# Side-chain swaps in a minibinder against a flavin reductase-like protein

The target is a flavin reductase-like domain-containing protein from Mycoplasmatota.

Target sequence: MTLHAFNAGCNIIGVRKNETNYGMCCAWAQMLDYDRIGMLLGAQSKTGSILAPGDIVGVSALAAGQKAIADRLGDGHSGKIDKFSTVLHTIESTAILVDGARVKMICEVVDVMRLPAIEADRFVVMKVRRFEQDEKRDFLSAYYD

Starting binder sequence: SRYRERALSLLREAGEETNTRDRVRAIFAVLGELQEMIQEASGEEDEEEIEEIREMKRELYRELIEEARENERRRQN

Co-folded model of the target and the binder:
Amino acid sequence: MTLHAFNAGCNIIGVRKNETNYGMCCAWAQMLDYDRIGMLLGAQSKTGSILAPGDIVGVSALAAGQKAIADRLGDGHSGKIDKFSTVLHTIESTAILVDGARVKMICEVVDVMRLPAIEADRFVVMKVRRFEQDEKRDFLSAYYD
Amino acid sequence: SRYRERALSLLREAGEETNTRDRVRAIFAVLGELQEMIQEASGEEDEEEIEEIREMKRELYRELIEEARENERRRQN
Repeated sequence: MTLHAFNAGCNIIGVRKNETNYGMCCAWAQMLDYDRIGMLLGAQSKTGSILAPGDIVGVSALAAGQKAIADRLGDGHSGKIDKFSTVLHTIESTAILVDGARVKMICEVVDVMRLPAIEADRFVVMKVRRFEQDEKRDFLSAYYD
Repeated sequence: SRYRERALSLLREAGEETNTRDRVRAIFAVLGELQEMIQEASGEEDEEEIEEIREMKRELYRELIEEARENERRRQN
């Protein structure tokens, strides 16, 4: 089974680190190779700033019908709320995965970098260690984006 | 092949960006277009096309990594 991680959709990166659940919705996610993905994580969330090489994280490409989850994890609320508390999820080690997603990936962070002219964002490169994908479900569209 | 021509056209457009922010974003977008071509080629069971497109993606990936490393060197100096 060949991994097809993304298709212009909404993707949740989630990690439990330092006893806190971090996560955000990210549309800027692409496959870099058959077992490599890259994400541009915006500075509006702390998620990108707390990641380091070696971290084990969850990345979930949402399925059609999961827009409410995308809205919840993309909410710009002040961060007083555990965003995952109202989202069905599974935690494996430190990786947070969204239940029912089109694709669920356990990833190891390889690099966290800054690109010129967008240095506030974090370019996160990850190796996909394991994945599940439901090829019968459609990807959620990154609609307004 | 038709995928190759499509891919080369996208690469040329991205390479024409003179603004670094726009070039990085264009490369990221082209990675997505190339992945879509892989999905199309997979439906046609054309493994030779798939590998050719993957090689193009690897080249772009190396370019992104080099951009990031050069940026880090600049920031340290």

All structures and outcomes here are computed, and none comes from a measurement.

## 1. Binder position 25

Phenylalanine in place of Arg25 probably improves binding, according to the prediction. In the binder's second helix, the arginine lies against target Trp28, whereas the ring also reaches target Leu40 and Ile118. Covering this hydrophobic patch may outweigh the loss of binder Arg21's contacts with target Ala117. This variant becomes the running best.

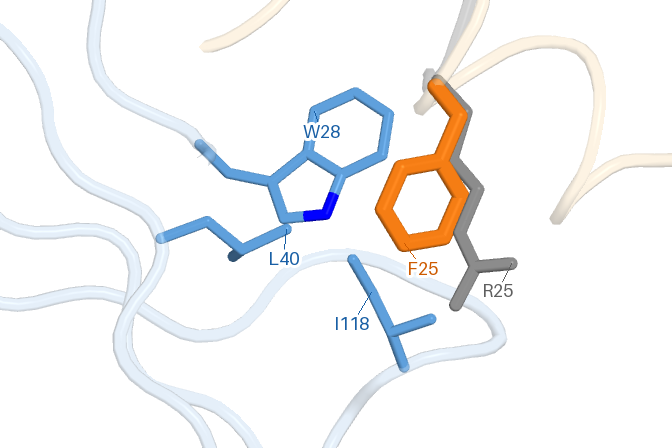
Phenylalanine (new side chain, orange) in place of Arg25 (old, gray), with Trp28, Leu40 and Ile118 (target, blue). Dashes in these pictures mark polar contacts in a single prediction; the text follows the consensus of the predictions, so the two can differ.

## 2. Binder position 21

For lysine in place of Arg21, predicted binding is about steady. Both long, positive side chains rest against target Ile118, suggesting that arginine's particular head group adds little. Arg21 stays.

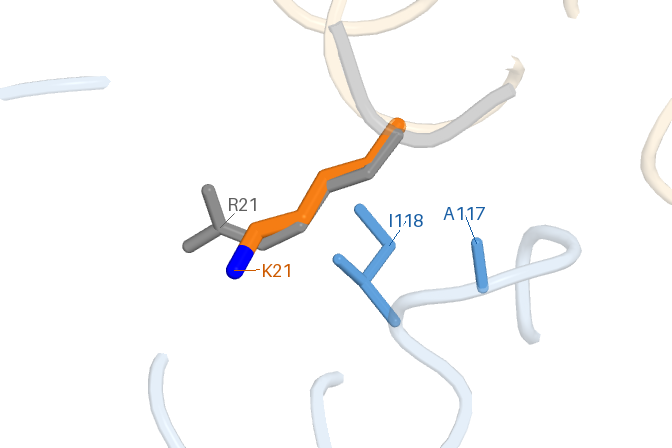
Lysine in place of Arg21, with target Ala117 and Ile118.

## 3. Binder positions 28 and 57

When introduced together, arginine in place of Phe28 and isoleucine in place of Lys57 are predicted to impair binding severely. In the running best, Phe28 nestles among target Trp28, Ala29, Gln30, Met39, Leu40 and Phe123, while Lys57, in the third helix, hydrogen-bonds to the backbone of target Met31. The variant cannot be placed reliably on the target. A charge in a largely nonpolar pocket is a plausible cause, but isoleucine also cannot make the lysine's bond. Neither swap is kept.

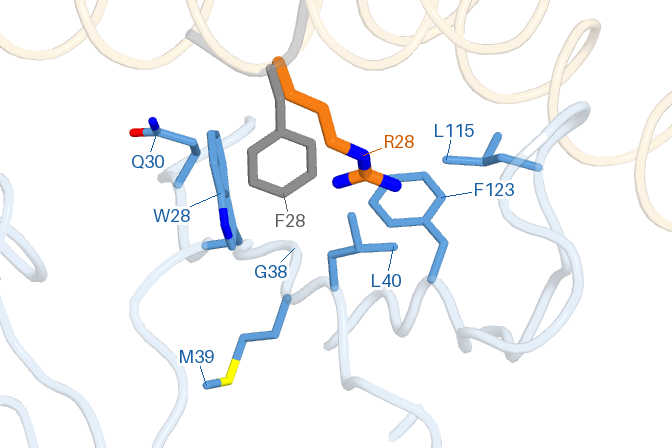
Arginine in place of Phe28, laid onto the earlier design's pose, with target residues including Trp28, Met39, Leu40 and Phe123.

## 4. Binder positions 28 and 36

Histidine in place of Phe28, with isoleucine in place of Glu36, probably weakens binding greatly in the model. Histidine hydrogen-bonds to target Trp28 and Gln30 but loses Ala29, Met39, Leu40 and Phe123. Position 36 only grazes the target's N-terminal loop before and after. The smaller, polar ring is thus the likelier cause, though it is not tested alone. Both swaps are dropped.

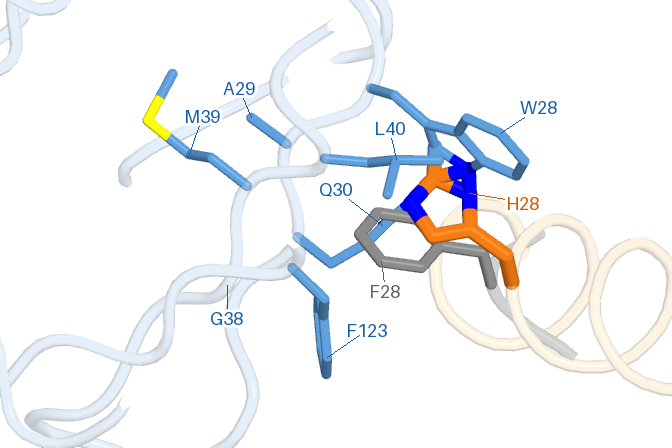
Histidine in place of Phe28, with target residues including Trp28, Gln30, Met39 and Phe123.

## 5. Binder positions 31 and 58

For threonine in place of Leu31 and histidine in place of Arg58, computed binding is roughly unchanged. Leucine's contact with target Gln30 and arginine's salt bridge to target Asp33 disappear, as do hydrogen bonds from binder Lys57 and the Phe28 backbone. Meanwhile, binder Phe28, Gln35 and Gln39 gain contacts with target Gly38, Asp33 and Leu3, respectively, which may compensate. The running best stands.

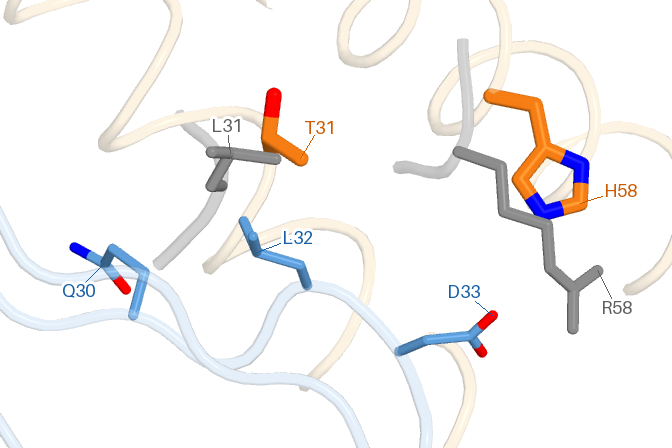
Threonine in place of Leu31 and histidine in place of Arg58, with target Gln30, Leu32 and Asp33.

## 6. Binder position 35

When introduced into this binder, leucine in place of Gln35 sharply impairs predicted binding. It keeps glutamine's contact with target Met31 and adds Asp33 and Tyr34, but binder Phe28, Leu31 and Lys57 lose interactions with target Gln30 and Met31. Variant 5 tolerates similar losses, so these do not fully explain the result. A nonpolar group may be unwelcome beside the charged Asp33. Gln35 stays.

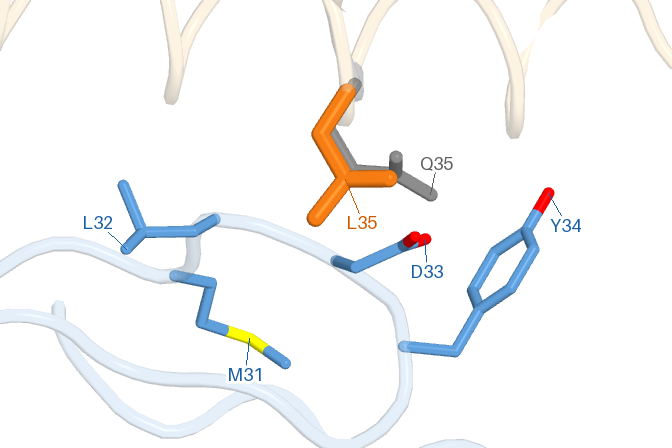
Leucine in place of Gln35, with the old binder laid onto the new pose and target Met31, Leu32, Asp33 and Tyr34.

## 7. Binder positions 25 and 39

Glutamate in place of Phe25, with lysine in place of Gln39, probably impairs binding, as modelled. Glutamate keeps target Trp28 but gives up Leu40 and Ile118, while lysine lies against target His4 much as glutamine does. A charge beside the hydrophobic patch may be the cost, although the swaps are not separated. Neither is kept.

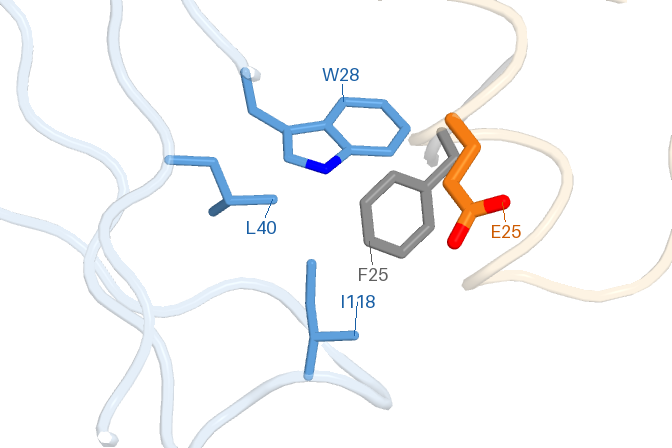
Glutamate in place of Phe25, with target Trp28, Leu40 and Ile118.

## 8. Binder positions 28 and 58

For methionine in place of Phe28 and glutamine in place of Arg58, predicted binding is lower. Methionine retains only Phe123 of the target's pocket, and glutamine has no lasting contact to replace the salt bridge to target Asp33. Since variant 5 tolerates losing that bridge, the likelier problem is that a flexible chain fills the pocket less well than a flat ring. The pair is discarded.

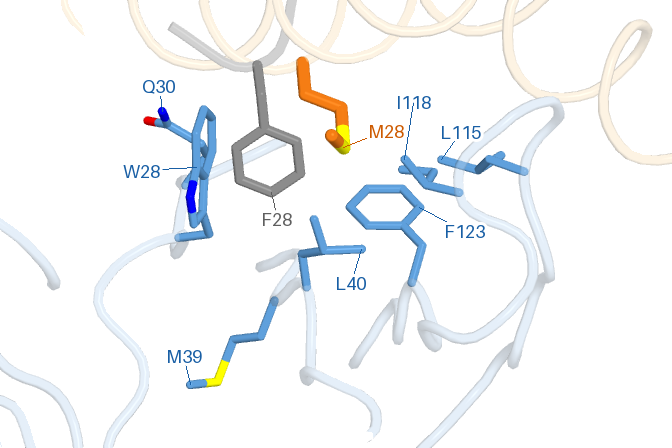
Methionine in place of Phe28, with target residues including Trp28, Met39, Leu40 and Phe123.

## 9. Binder position 28

When introduced alone, tyrosine in place of Phe28 is predicted to impair binding severely. It hydrogen-bonds to the backbone of target Trp28 and Ala29 but no longer touches Met39, Leu40 or Phe123, and binder Phe25 also loses target Leu40. The added hydroxyl apparently keeps the ring from seating among the hydrophobic side chains. Phe28 stays.

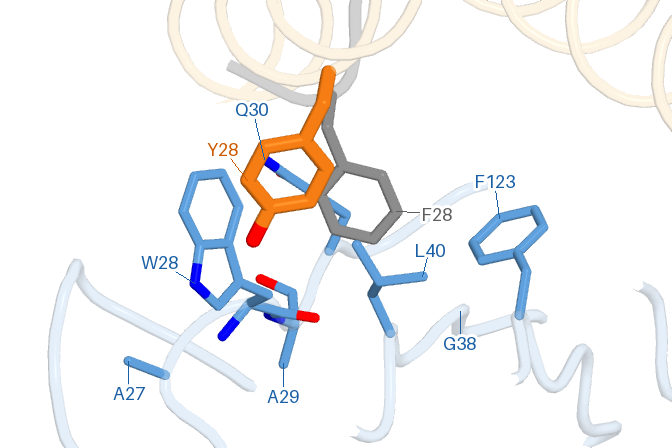
Tyrosine in place of Phe28, with target residues including Trp28, Ala29, Leu40 and Phe123.

## 10. Binder position 64

Proline in place of Leu64 probably causes a large loss of binding in the model. Leucine sits against target Leu115 and Phe123, whereas proline makes no lasting contact. Further along the third helix, binder Asn71 loses its hydrogen bonds to target Arg114 and Glu119. Proline lacks the amide hydrogen a helix needs, so distortion may compound the lost packing. The swap is dropped.

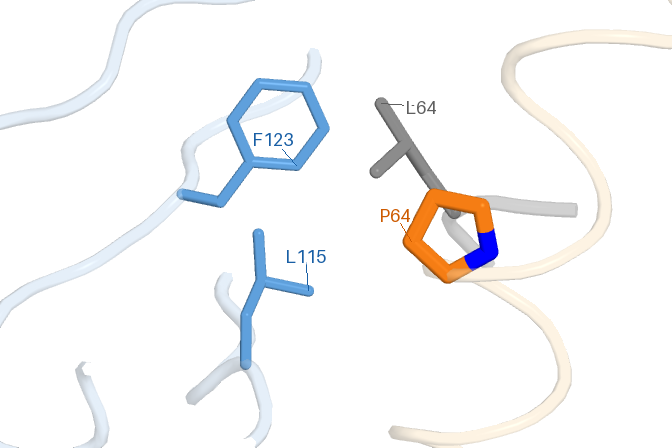
Proline in place of Leu64, with target Leu115 and Phe123.

## 11. Binder positions 58 and 64

For lysine in place of Arg58 and isoleucine in place of Leu64, computed binding holds about level. Lysine preserves the salt bridge to target Asp33, and isoleucine still meets target Leu115 and Phe123. Matching charge and hydrophobic bulk seems sufficient here. The running best is unchanged.

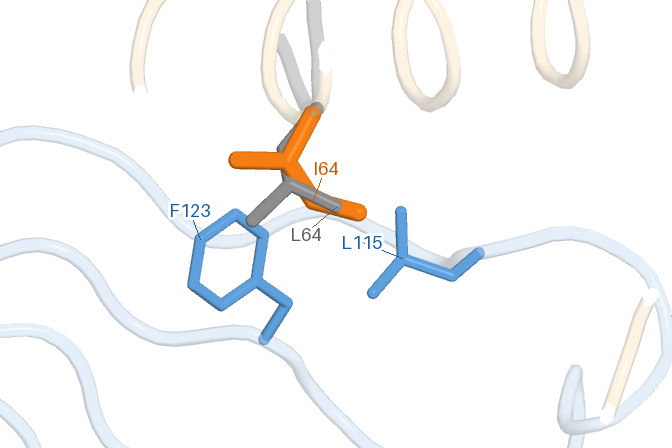
Isoleucine in place of Leu64, with target Leu115 and Phe123.

## 12. Binder positions 25 and 35

When introduced together, leucine in place of Phe25 and glutamate in place of Gln35 improve predicted binding. Leucine keeps target Trp28 but loses Leu40 and Ile118, and glutamate touches target Met31 just as glutamine does. The contacts do not explain the gain, and neither swap can be credited alone, but reaching Leu40 and Ile118 from position 25 appears optional. Both enter the running best.

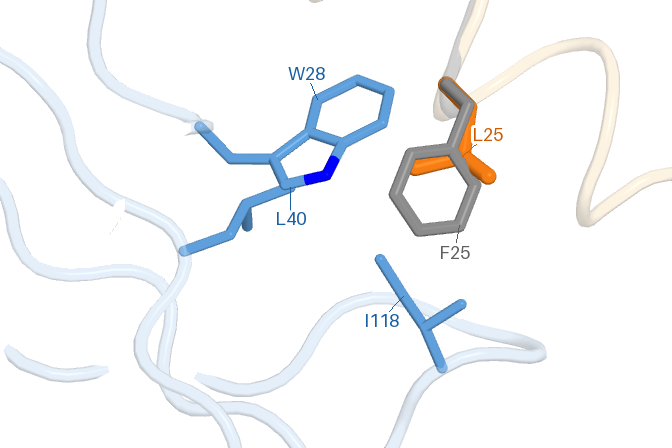
Leucine in place of Phe25, with target Trp28, Leu40 and Ile118.

## 13. Binder position 39

Alanine in place of Gln39 probably makes little difference to modelled binding. The short side chain only brushes target His4, against which glutamine rests, and a hydrogen bond to His4 passes from binder Glu36 to Glu35. This edge of the interface seems adaptable. Gln39 stays.

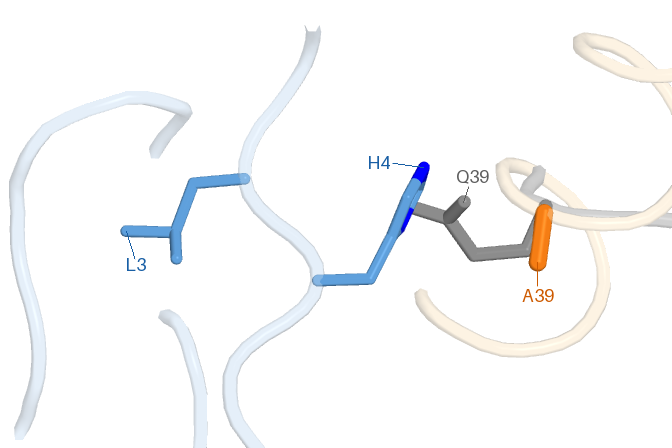
Alanine in place of Gln39, with target Leu3 and His4.

## 14. Binder positions 31 and 71

For tryptophan in place of Leu31 and methionine in place of Asn71, predicted binding is much lower. Tryptophan extends beyond target Gln30 to Leu32 and Phe123, while binder Phe28 loses target Met39 and binder Val24 loses target Ile118. Methionine lies along the target's loop but cannot reproduce asparagine's hydrogen bonds to the Arg114 backbone and Glu119. Crowding, lost polar pairing or both could be responsible. Neither swap is kept.

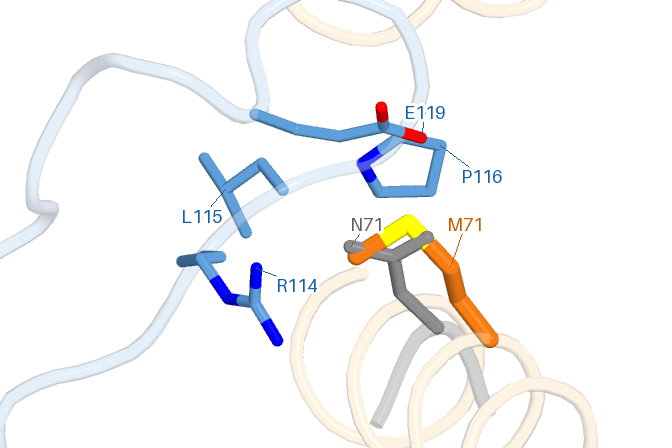
Methionine in place of Asn71, with target Arg114, Leu115, Pro116 and Glu119.

## 15. Binder positions 25 and 75

When introduced into this binder, tryptophan in place of Leu25 and aspartate in place of Arg75 greatly impair computed binding. Tryptophan adds target Leu40 and Ile118 to Trp28, and aspartate turns a like-charge encounter with target Arg114 into a salt bridge. However, binder Phe28 again loses target Met39, and binder Val24 loses target Ile118. The bulky indole may unseat its neighbors, though the aspartate could also contribute. Both swaps are dropped.

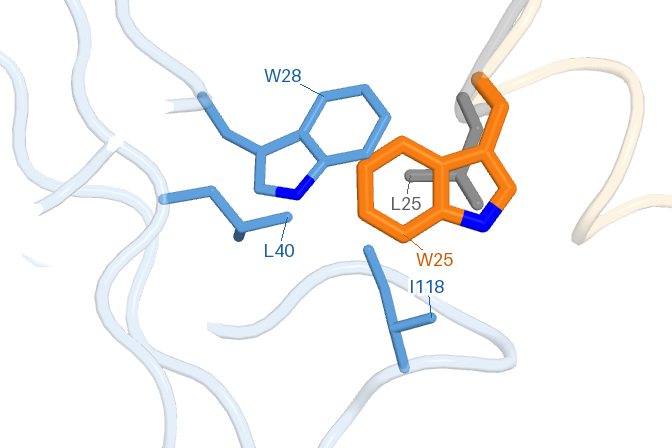
Tryptophan in place of Leu25, with target Trp28, Leu40 and Ile118.

## 16. Binder positions 40 and 65

Alanine in place of Glu40, with valine in place of Ile65, probably improves binding, as predicted. Position 40 has no lasting target contact in either form, and valine keeps isoleucine's contact with target Met113. Binder Glu36 gains a hydrogen bond to target Asn7, but so it does in variant 11 without benefit, leaving the improvement unexplained. Both swaps are carried forward.

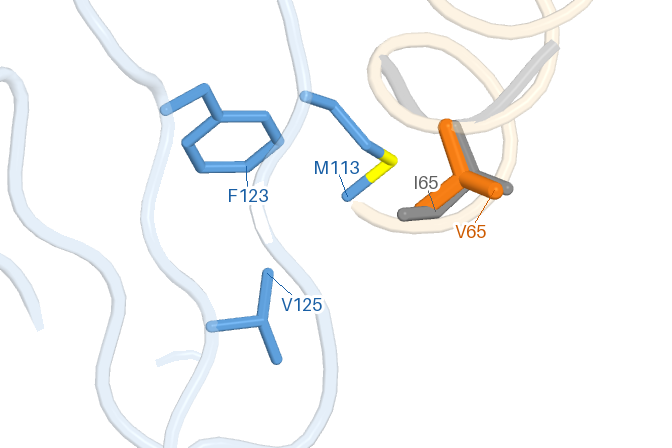
Valine in place of Ile65, with target Met113, Phe123 and Val125.

## What the predictions favor

Variant 16 is the best overall, carrying Leu25, Glu35, Ala40 and Val65. Its interface is modelled with confidence, and its predicted binding is far better than that of the starting binder.

Final binder sequence: SRYRERALSLLREAGEETNTRDRVLAIFAVLGELEEMIQAASGEEDEEEIEEIREMKRELYRELVEEARENERRRQN

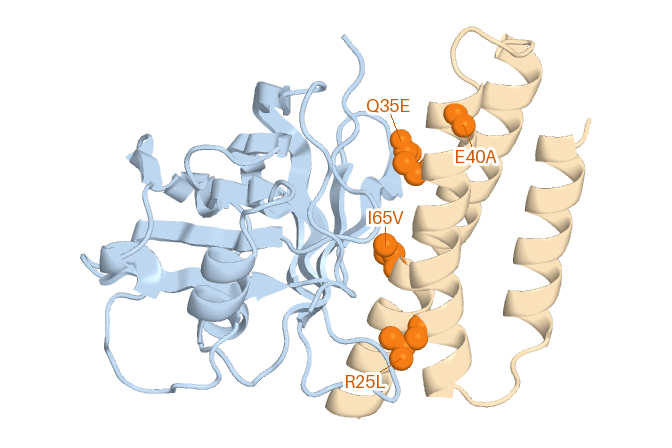
The final complex, with the target pale blue, the binder pale orange and side chains that differ from the start as orange spheres.

The predictions favor phenylalanine at binder position 28, seated among target Trp28, Gln30, Met39, Leu40 and Phe123. Beside it, they favor a moderately sized hydrophobic residue, leucine or phenylalanine, at position 25 against target Trp28. Position 35, by target Met31, does better with glutamine or glutamate than with leucine.

On the binder's third helix, leucine or isoleucine suits position 64 against target Leu115 and Phe123, and valine or isoleucine suits position 65 against target Met113. Asn71 supplies hydrogen bonds to the target's loop and seems worth retaining, although it is never changed alone. Binder positions 21, 39 and 58 appear more forgiving.

The models argue against polar, charged or flexible replacements for binder Phe28, even where they add hydrogen bonds, and against proline at position 64. On the weaker evidence of paired swaps, they also disfavor glutamate at position 25 and tryptophan at 25 or 31, on either side of the anchoring phenylalanine.